The binder covers a largely hydrophobic surface on a prolyl oligopeptidase family serine peptidase from Aeromonas: an exposed β-strand, the loops at either end of it, and the helices on both sides. The binder's first strand pairs with that target strand, while its second and third helices lie against the flanking helices. Every structure and outcome here is computed, and none comes from a binding measurement.

Target sequence, possibly one domain of the enzyme: MGNQEKVKSPLLIIQGGMDTSVSPQKTDKMMQRLKALGKSNIEYRRYEALDHGLKNSDGKSQRKEVVNDINMWLKSKLSNPNQ

Starting design, an 87-residue minibinder: MSELKKYLEENLVIFKIDPLSLEFAELIAKELDLELVKSFELKGNMYFLFRDKNGNIRVFADSPSPEDVVKNRKEIIKEVVKALNLD

Here is the predicted structure of the unmutated complex.
């Protein structure tokens, strides 16, 4: 049992599927292990077509779109948002 | 001190999104209506501390290792408490 099992703070992990700097396969495996341990407060959004800089195949940044997705995710979590 | 730390252990929302330049942090602040309060380094990773207009705290982690963010959440919270006490 690691120390992180006692921390309930929500965590959202953003991963580009075309990322060659941070391996999406390693992130996938970590999330599988966390799910098997019953960690529901750690969530994962994989963007299949985006690279490390969150650019699409045309080299156009999708950062604003990802941030908008984060905003929507945060709103969906706000049954108890105070900190 | 222990009350704030305990509150954050249950309620602090953390995002892992790298690379997180200052330019990207400013985009995040603008789009989410946040104020960038401070940044700090912890074990080779950078963390950006934001506050919304209601006082809620958000942390964005610039870390090449998502496992580091997961395993260091208690230490991240300690740094947030320290940063808020200096604010």
């Amino acid at each position: 049992m690691g120390n992180q099992e006692k921390v309930k703070s929500p965590l959202l992990i953003i991963q580009g599927g075309m990322d060659t700097s941070v391996s999406p396969q390693k992130t996938d495996k970590m999330m599988q292990r966390l799910k098997a341990l019953g960690k529901s407060n750690i969530e994962y959004r994989r963007y299949e077509a985006l690279d490390h800089g969150l650019k699409n195949s045309d080299g156009k940044s999708q950062r604003k779109e990802v941030v908008n997705d984060i905003n929507m995710w945060l709103k969906s979590k706000l049954s108890n948002p105070n900190q | 001190m222990s009350e704030l730390k305990k509150y954050l252990e249950e309620n602090l929302v953390i995002f892992k999104i790298d690379p997180l330049s200052l330019e990207f942090a400013e985009l995040i602040a603008k789009e989410l209506d946040l104020e960038l309060v401070k940044s700090f380094e912890l074990k080779g990773n950078m963390y950006f501390l934001f506050r919304d207009k209601n006082g809620n705290i958000r942390v964005f982690a610039d870390s090449p290792s998502p496992e580091d963010v997961v395993k260091n959440r208690k230490e991240i919270i300690k740094e947030v408490v320290k940063a808020l006490n200096l604010d």

## Mutant 1: position 12

Glutamine in place of Leu12 greatly reduces predicted binding relative to the starting design. The leucine, in the loop before the binder's first strand, only grazes target Ser9 and Pro10. Glutamine adds a backbone hydrogen bond to that serine, but binder Glu9 loses its main-chain bond with target Lys8, and binder Ile17 trades target Leu54 for Ile70. The substitution may disturb how the strand is seated.

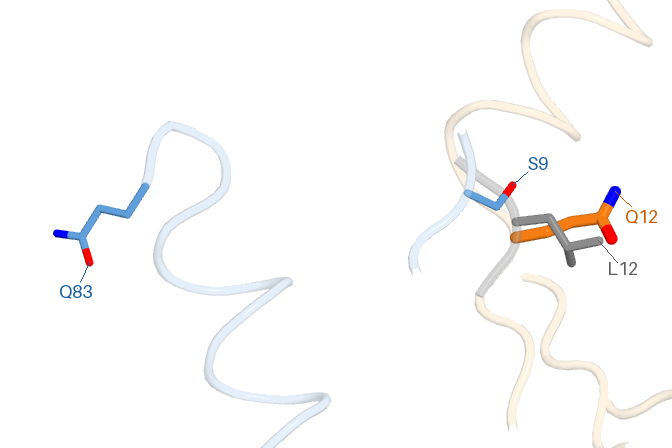
Glutamine (orange) in place of binder Leu12 (gray), with target Ser9 and Gln83 in blue. Dashes in these pictures mark polar contacts in a single prediction; the description keeps to bonds found in a majority of the models.

## Mutant 2: positions 12 and 74

With methionine in place of Leu12 and asparagine in place of Lys74, the computed outcome for engagement is essentially no change. Met12 makes a backbone hydrogen bond to target Ser9, while Asn74, on the third helix, gives up the lysine's packing against target Val7. The effects may cancel or both be small, and the starting design stays.

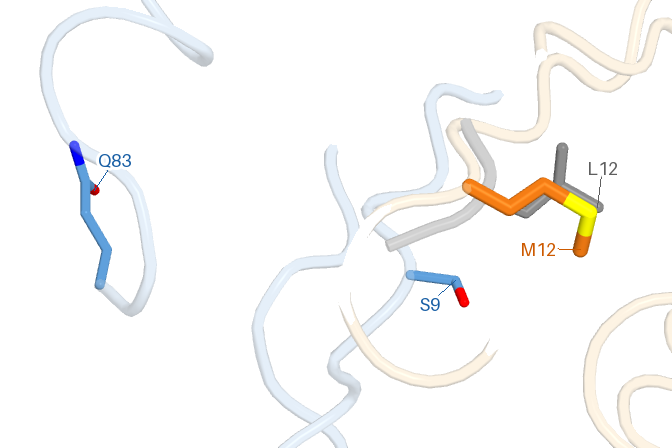
Methionine in place of binder Leu12, with target Ser9 and Gln83.

## Mutant 3: position 64

Lysine in place of Pro64 leaves a stronger predicted binder. In the loop before the third helix, proline hardly reaches target Val22, whereas lysine rests against it. Its long aliphatic stem probably covers the valine better, although binder Arg73 loses a hydrogen bond to the backbone of target Ser9. This becomes the best design so far.

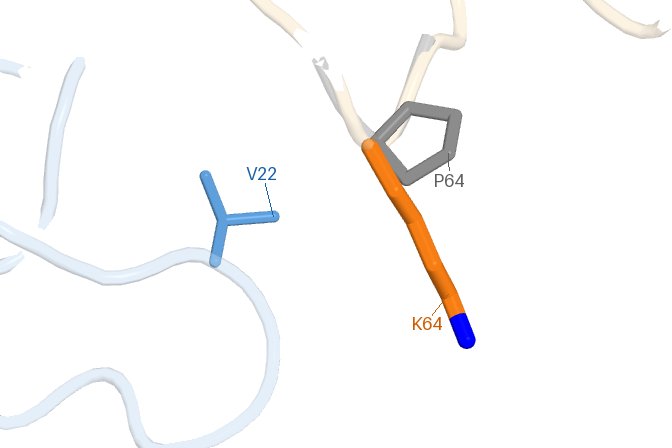
Lysine in place of binder Pro64, with target Val22.

## Mutant 4: positions 24 and 31

Proline in place of Phe24, with isoleucine in place of Glu31, sharply reduces modelled binding against the best design so far. Both lie on the second helix. The phenylalanine lies across target Leu54, Arg63 and Val67; proline merely brushes the arginine and lacks a helical hydrogen-bond donor. Isoleucine still meets target Lys64 and Val67 but cannot form the salt bridge to that lysine. Either substitution could contribute.

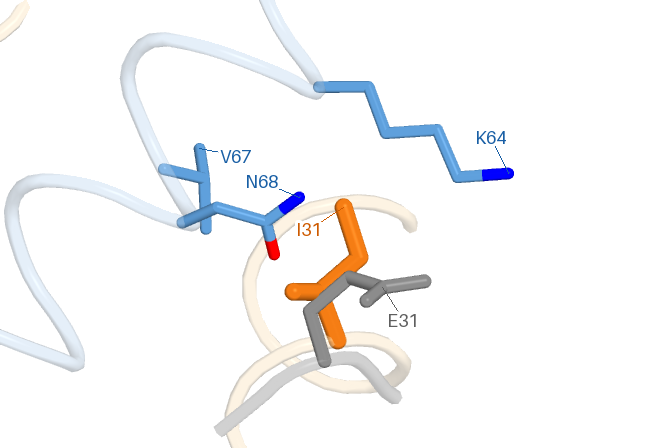
Isoleucine in place of binder Glu31, with target Lys64, Val67 and Asn68.

## Mutant 5: positions 12 and 19

For tyrosine in place of Leu12 and isoleucine in place of Pro19, the predicted outcome is a loss of engagement. Tyrosine gains packing against target Ser9. At the strand's other end, however, the proline leaned on target His52 and isoleucine finds no lasting partner, which may outweigh the gain.

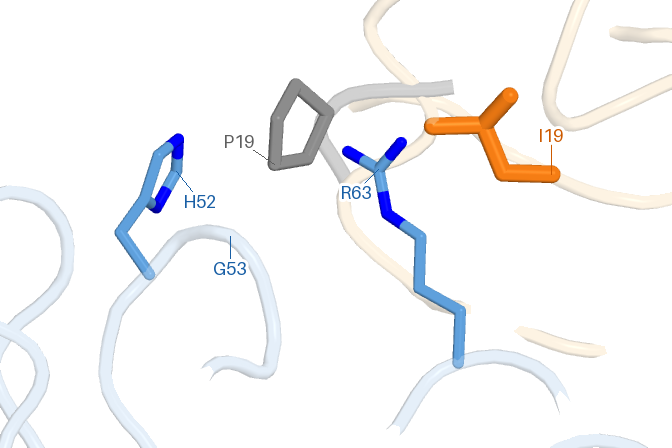
Isoleucine in place of binder Pro19, with target His52, Gly53 and Arg63.

## Mutant 6: positions 14 and 32

Valine in place of Ile14 and histidine in place of Leu32 leave a far weaker predicted binder. Binder Ile14 pairs through its backbone with target Pro10 and Leu12 and touches target Leu11, while binder Leu32 meets target Val67 and Asn71. The mutant cannot be placed reliably on the target, so there are no new contacts to explain the result.

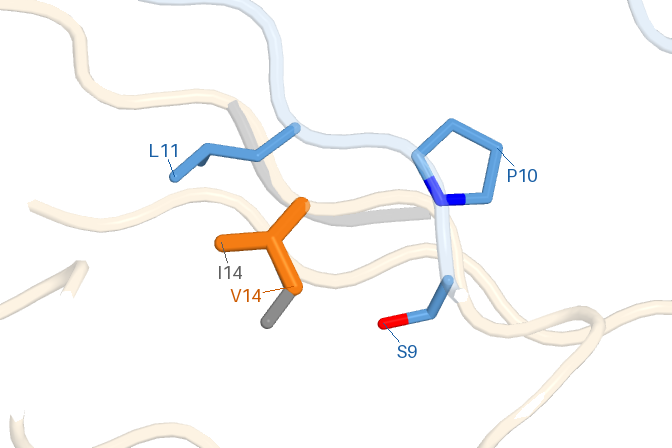
Valine in place of binder Ile14, with target Ser9, Pro10 and Leu11.

## Mutant 7: positions 11 and 12

Aspartate in place of Asn11, with arginine in place of Leu12, greatly reduces computed binding. Both positions only skim the target, before and after. The damage appears in the adjoining strand, where binder Ile14 and Lys16 lose main-chain bonds to target Pro10 and Leu12, respectively. The new charged pair may distort the approach to the strand.

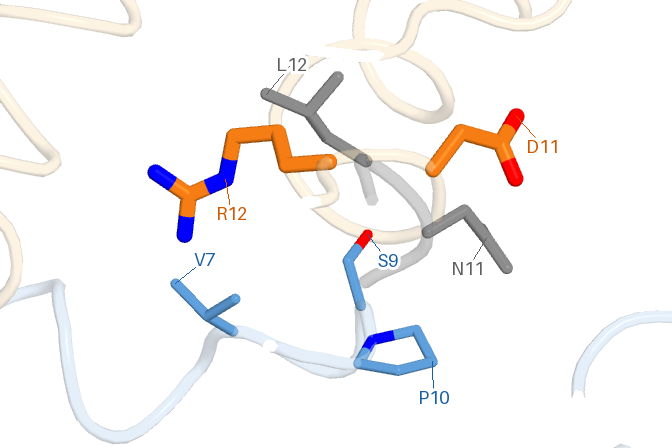
Aspartate and arginine in place of binder Asn11 and Leu12, with target Val7, Ser9 and Pro10.

## Mutant 8: position 24

The expected outcome of aspartate in place of Phe24 is a large loss of engagement. The ring's contacts with target Leu54, Arg63 and Val67 vanish, and aspartate makes no stable contact, even with the arginine. This isolated substitution suggests that the patch needs nonpolar bulk more than a complementary charge.

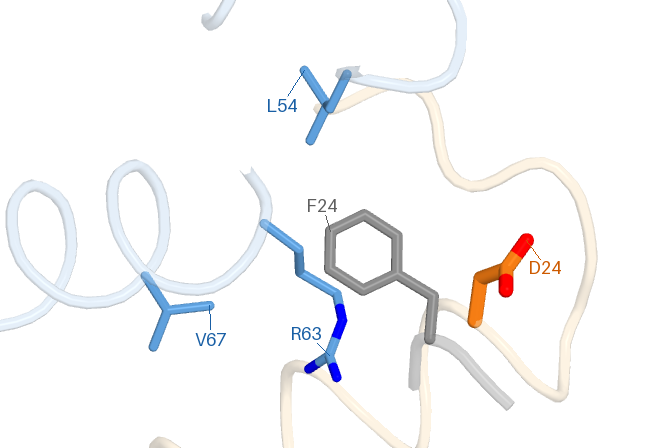
Aspartate in place of binder Phe24, with target Leu54, Arg63 and Val67.

## Mutant 9: positions 12 and 13

Glutamine in place of Leu12 and leucine in place of Val13 leave a weaker binder in the model. Glutamine remains as peripheral as the residue it replaces. On the first strand, valine fits against target Pro10, Trp73 and Leu74, and leucine loses the tryptophan. A compact, β-branched residue may suit this site better, but glutamine was already unfavorable alone.

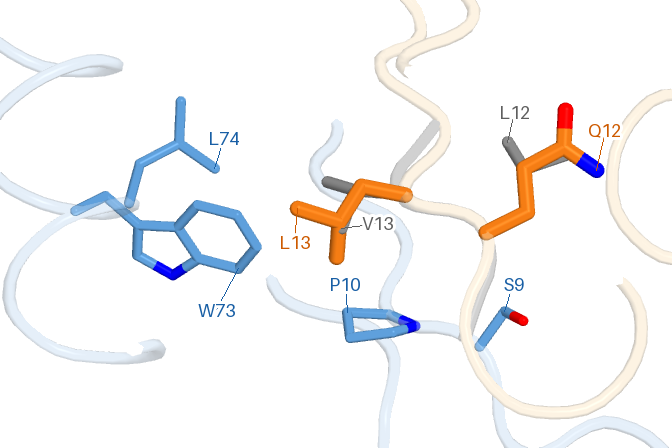
Glutamine and leucine in place of binder Leu12 and Val13, with target Ser9, Pro10, Trp73 and Leu74.

## Mutant 10: positions 32 and 60

Isoleucine in place of Leu32, with leucine in place of Phe60, reduces predicted binding. Isoleucine keeps target Val67 and Asn71 and adds Ile70 and Leu74. On the fourth strand, position 60 loses a faint touch on target Ile70, and binder Glu31 no longer packs against target Lys64. The contacts explain this poorly; packing within the binder might suffer.

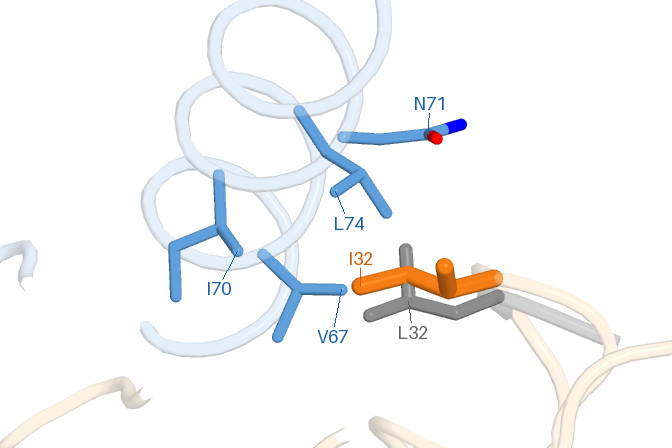
Isoleucine in place of binder Leu32, with target Val67, Ile70, Asn71 and Leu74.

## Mutant 11: positions 12 and 19

With alanine in place of Leu12 and lysine in place of Pro19, the computed outcome is improved engagement. Alanine, like leucine, just grazes target Ser9 and Pro10. Lysine retains the contact with target His52, extends to target Gly53 and makes a backbone hydrogen bond to target Arg63. That fuller grip is a plausible cause, though neither substitution is tested alone. Both carry forward.

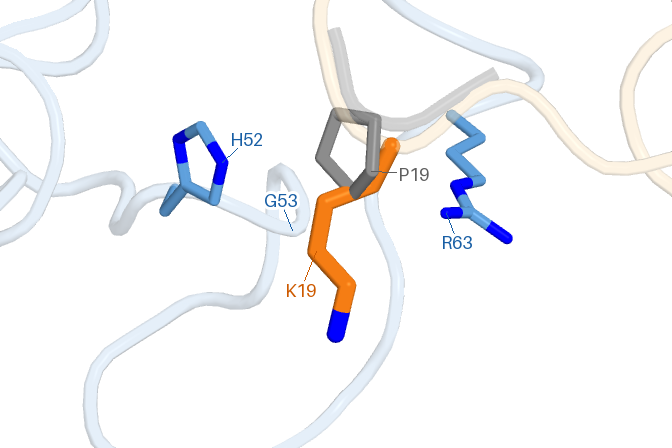
Lysine in place of binder Pro19, with target His52, Gly53 and Arg63.

## Mutant 12: positions 9 and 14

Alanine in place of Glu9 and phenylalanine in place of Ile14 leave a stronger predicted binder. Both preserve the main-chain pairing. Phenylalanine covers target Ser9 as well as Leu11, and binder residues 8, 9, 10 and 12 gain backbone hydrogen bonds to that serine. The end of the first helix seems to settle around it, though the credit cannot be divided. Both join the best design so far.

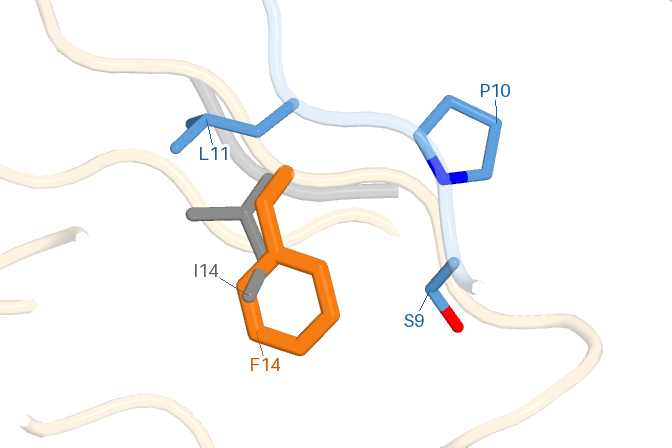
Phenylalanine in place of binder Ile14, with target Ser9, Pro10 and Leu11.

## Mutant 13: positions 18 and 31

Threonine in place of Asp18, with lysine in place of Glu31, reduces modelled binding. In the loop after the first strand, threonine removes a like charge near target Asp19 and still hydrogen-bonds to target His52, through that residue's backbone. Lys31 loses the packing and salt bridge with target Lys64, which it may repel, and binder Lys19 loses its bond to target Arg63.

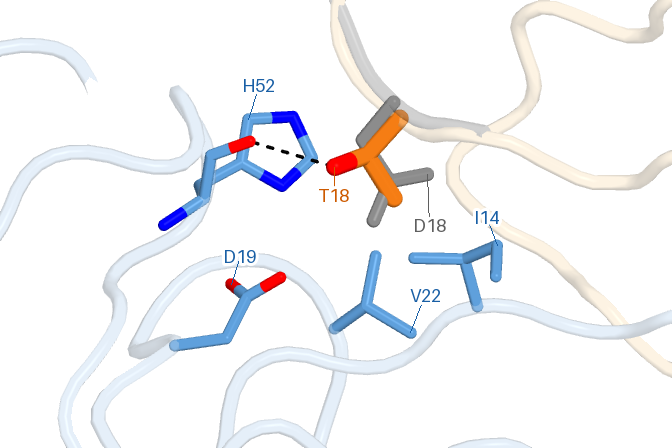
Threonine in place of binder Asp18, with target Ile14, Asp19, Val22 and His52.

## Mutant 14: positions 18 and 60

For serine in place of Asp18 and leucine in place of Phe60, the predicted outcome is a large loss. Serine swaps the hydrogen bond to target His52 for bonds to the backbone of target Ile14 and Gly16. Its neighbors Ile17 and Lys19 let go of target Leu54 and Arg63, suggesting a displaced loop. Leu60 again loses the light contact with target Ile70 and may share the blame.

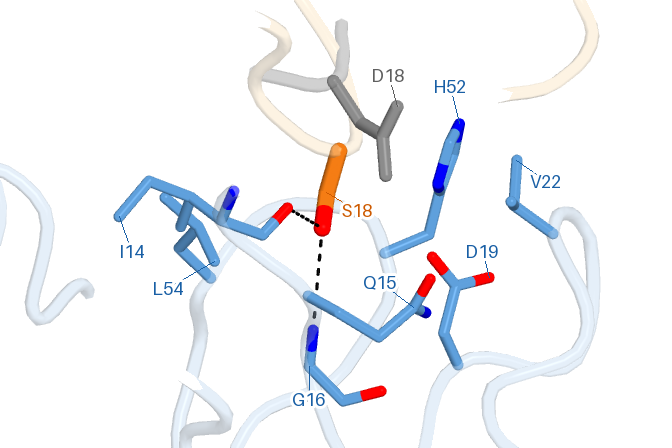
Serine in place of binder Asp18, with target residues including Ile14, Gly16, His52 and Leu54.

## Mutant 15: positions 19 and 70

Phenylalanine in place of Lys19 and alanine in place of Val70 leave a much weaker computed binder. Phenylalanine reproduces the lysine's contacts. The valine, on the third helix, sits against target Met30, Leu34 and Ile42, a hydrophobic patch that alanine scarcely reaches. Underfilling it is the likelier explanation, though the pair does not prove it.

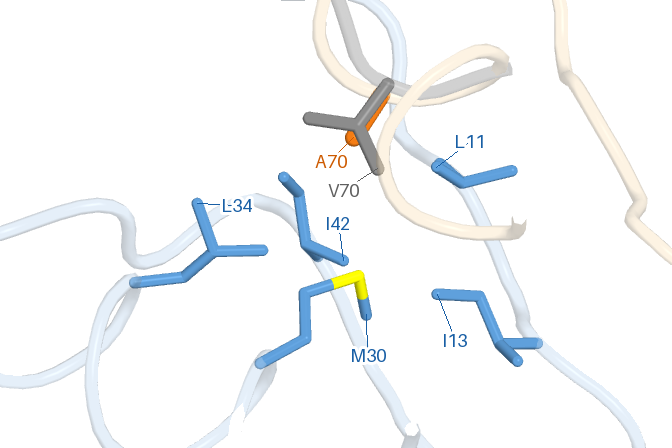
Alanine in place of binder Val70, with target Leu11, Ile13, Met30, Leu34 and Ile42.

## Mutant 16: position 31

Histidine in place of Glu31 does essentially nothing to predicted binding. It keeps the packing against target Lys64 and Val67 without the salt bridge, which therefore seems dispensable when histidine covers this spot. The best design so far retains glutamate.

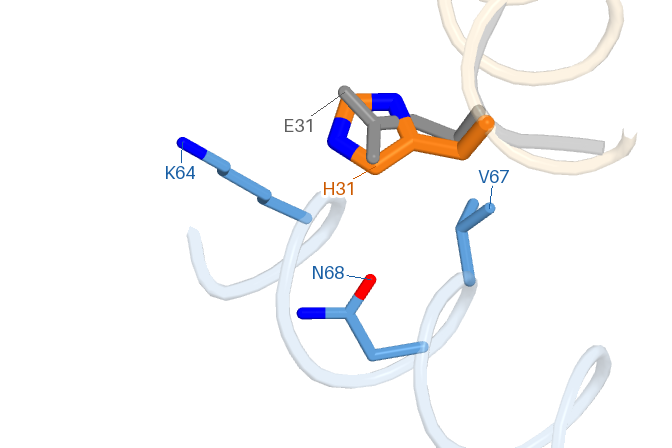
Histidine in place of binder Glu31, with target Lys64, Val67 and Asn68.

## Mutant 17: positions 12 and 24

With leucine in place of Ala12 and methionine in place of Phe24, the expected outcome is a large loss of engagement. Leucine keeps the backbone bond to target Ser9, although binder Glu10 loses its own. Methionine reaches target Arg63 and Val67 but misses Leu54. Hydrophobicity without the ring's breadth may be insufficient, but leucine could also contribute.

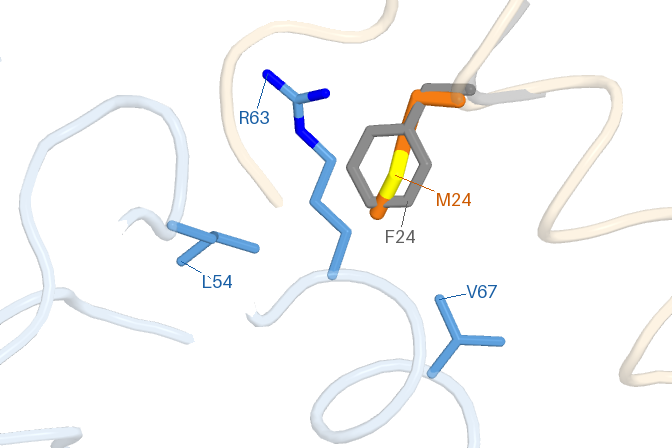
Methionine in place of binder Phe24, with target Leu54, Arg63 and Val67.

## Mutant 18: positions 6 and 73

Isoleucine in place of Lys6 and phenylalanine in place of Arg73 leave a far weaker predicted binder. Position 6, on the first helix, has no persistent target contact either way. From the third helix, arginine packs against target Val7 and Leu11 and hydrogen-bonds to the backbone of target Ser9. Phenylalanine does neither, suggesting that this site suits a flexible stem with a polar tip.

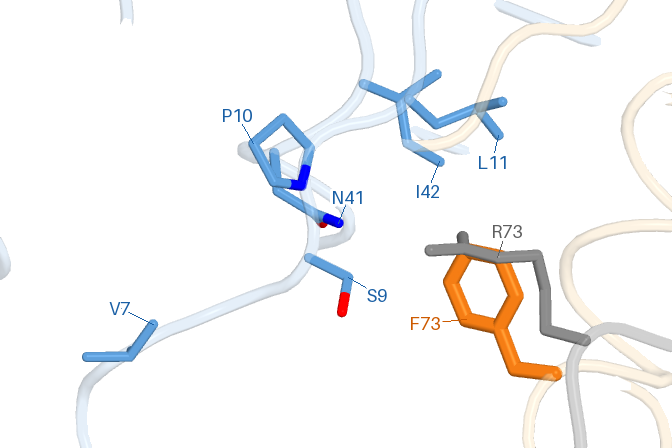
Phenylalanine in place of binder Arg73, with target residues including Val7, Ser9 and Leu11.

## Mutant 19: position 58

Valine in place of Arg58 greatly reduces computed binding. Arginine reaches from the fourth strand to lie against target Leu74, whereas valine only brushes target Leu74 and Leu78. Binder Val13 also slips off target Pro10 and Leu74, and binder Phe15 off target Trp73. The long side chain probably helps keep this hydrophobic cluster seated.

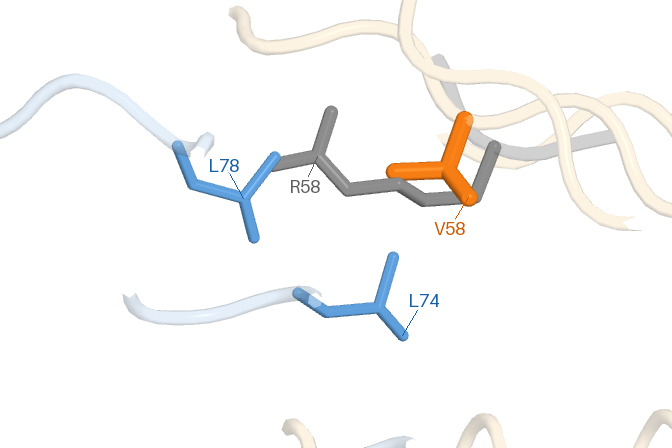
Valine in place of binder Arg58, with target Leu74 and Leu78.

## The final design and what the target wants

The overall best is mutant 12, predicted to bind far better than the start, with a confidently modelled interface. It carries alanine in place of both Glu9 and Leu12, phenylalanine in place of Ile14, and lysine in place of both Pro19 and Pro64.

Final sequence: MSELKKYLAENAVFFKIDKLSLEFAELIAKELDLELVKSFELKGNMYFLFRDKNGNIRVFADSKSPEDVVKNRKEIIKEVVKALNLD

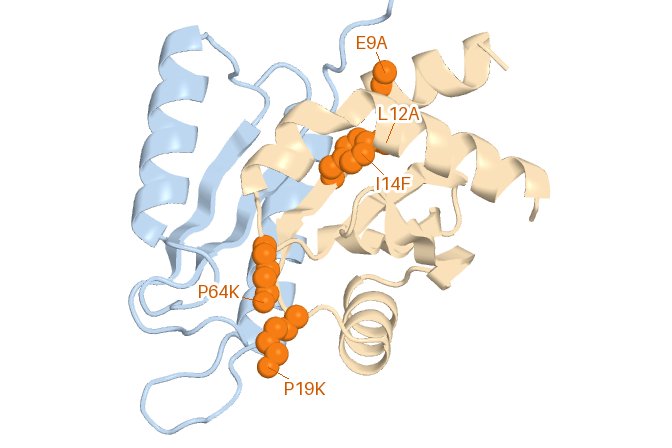
The final complex, with the target pale blue, the binder pale orange and side chains that differ from the start as orange spheres.

The predictions favor a binder strand, residues 13 to 17, paired with target Pro10 through Ile14 and presenting nonpolar side chains at 13, 14, 15 and 17. Before it, they favor backbone hydrogen bonds gathered around target Ser9, seen with binder Ala9, Ala12 and Phe14. After it, they favor binder Asp18 and Lys19 against the target's His52 loop. These side-chain preferences come from paired substitutions and remain tentative.

On the flanks, single substitutions support a broad ring at binder position 24, arginine's reach at 58 and lysine at 64. Paired ones suggest keeping leucine at 32, phenylalanine at 60, valine's bulk at 70 and arginine at 73. Position 31 accepts glutamate or histidine. The predictions disfavor shrinking side chains that cover hydrophobic patches, putting aspartate at 24 or glutamine at 12, and gaining a local hydrogen bond at the expense of the strand's pairing and packing.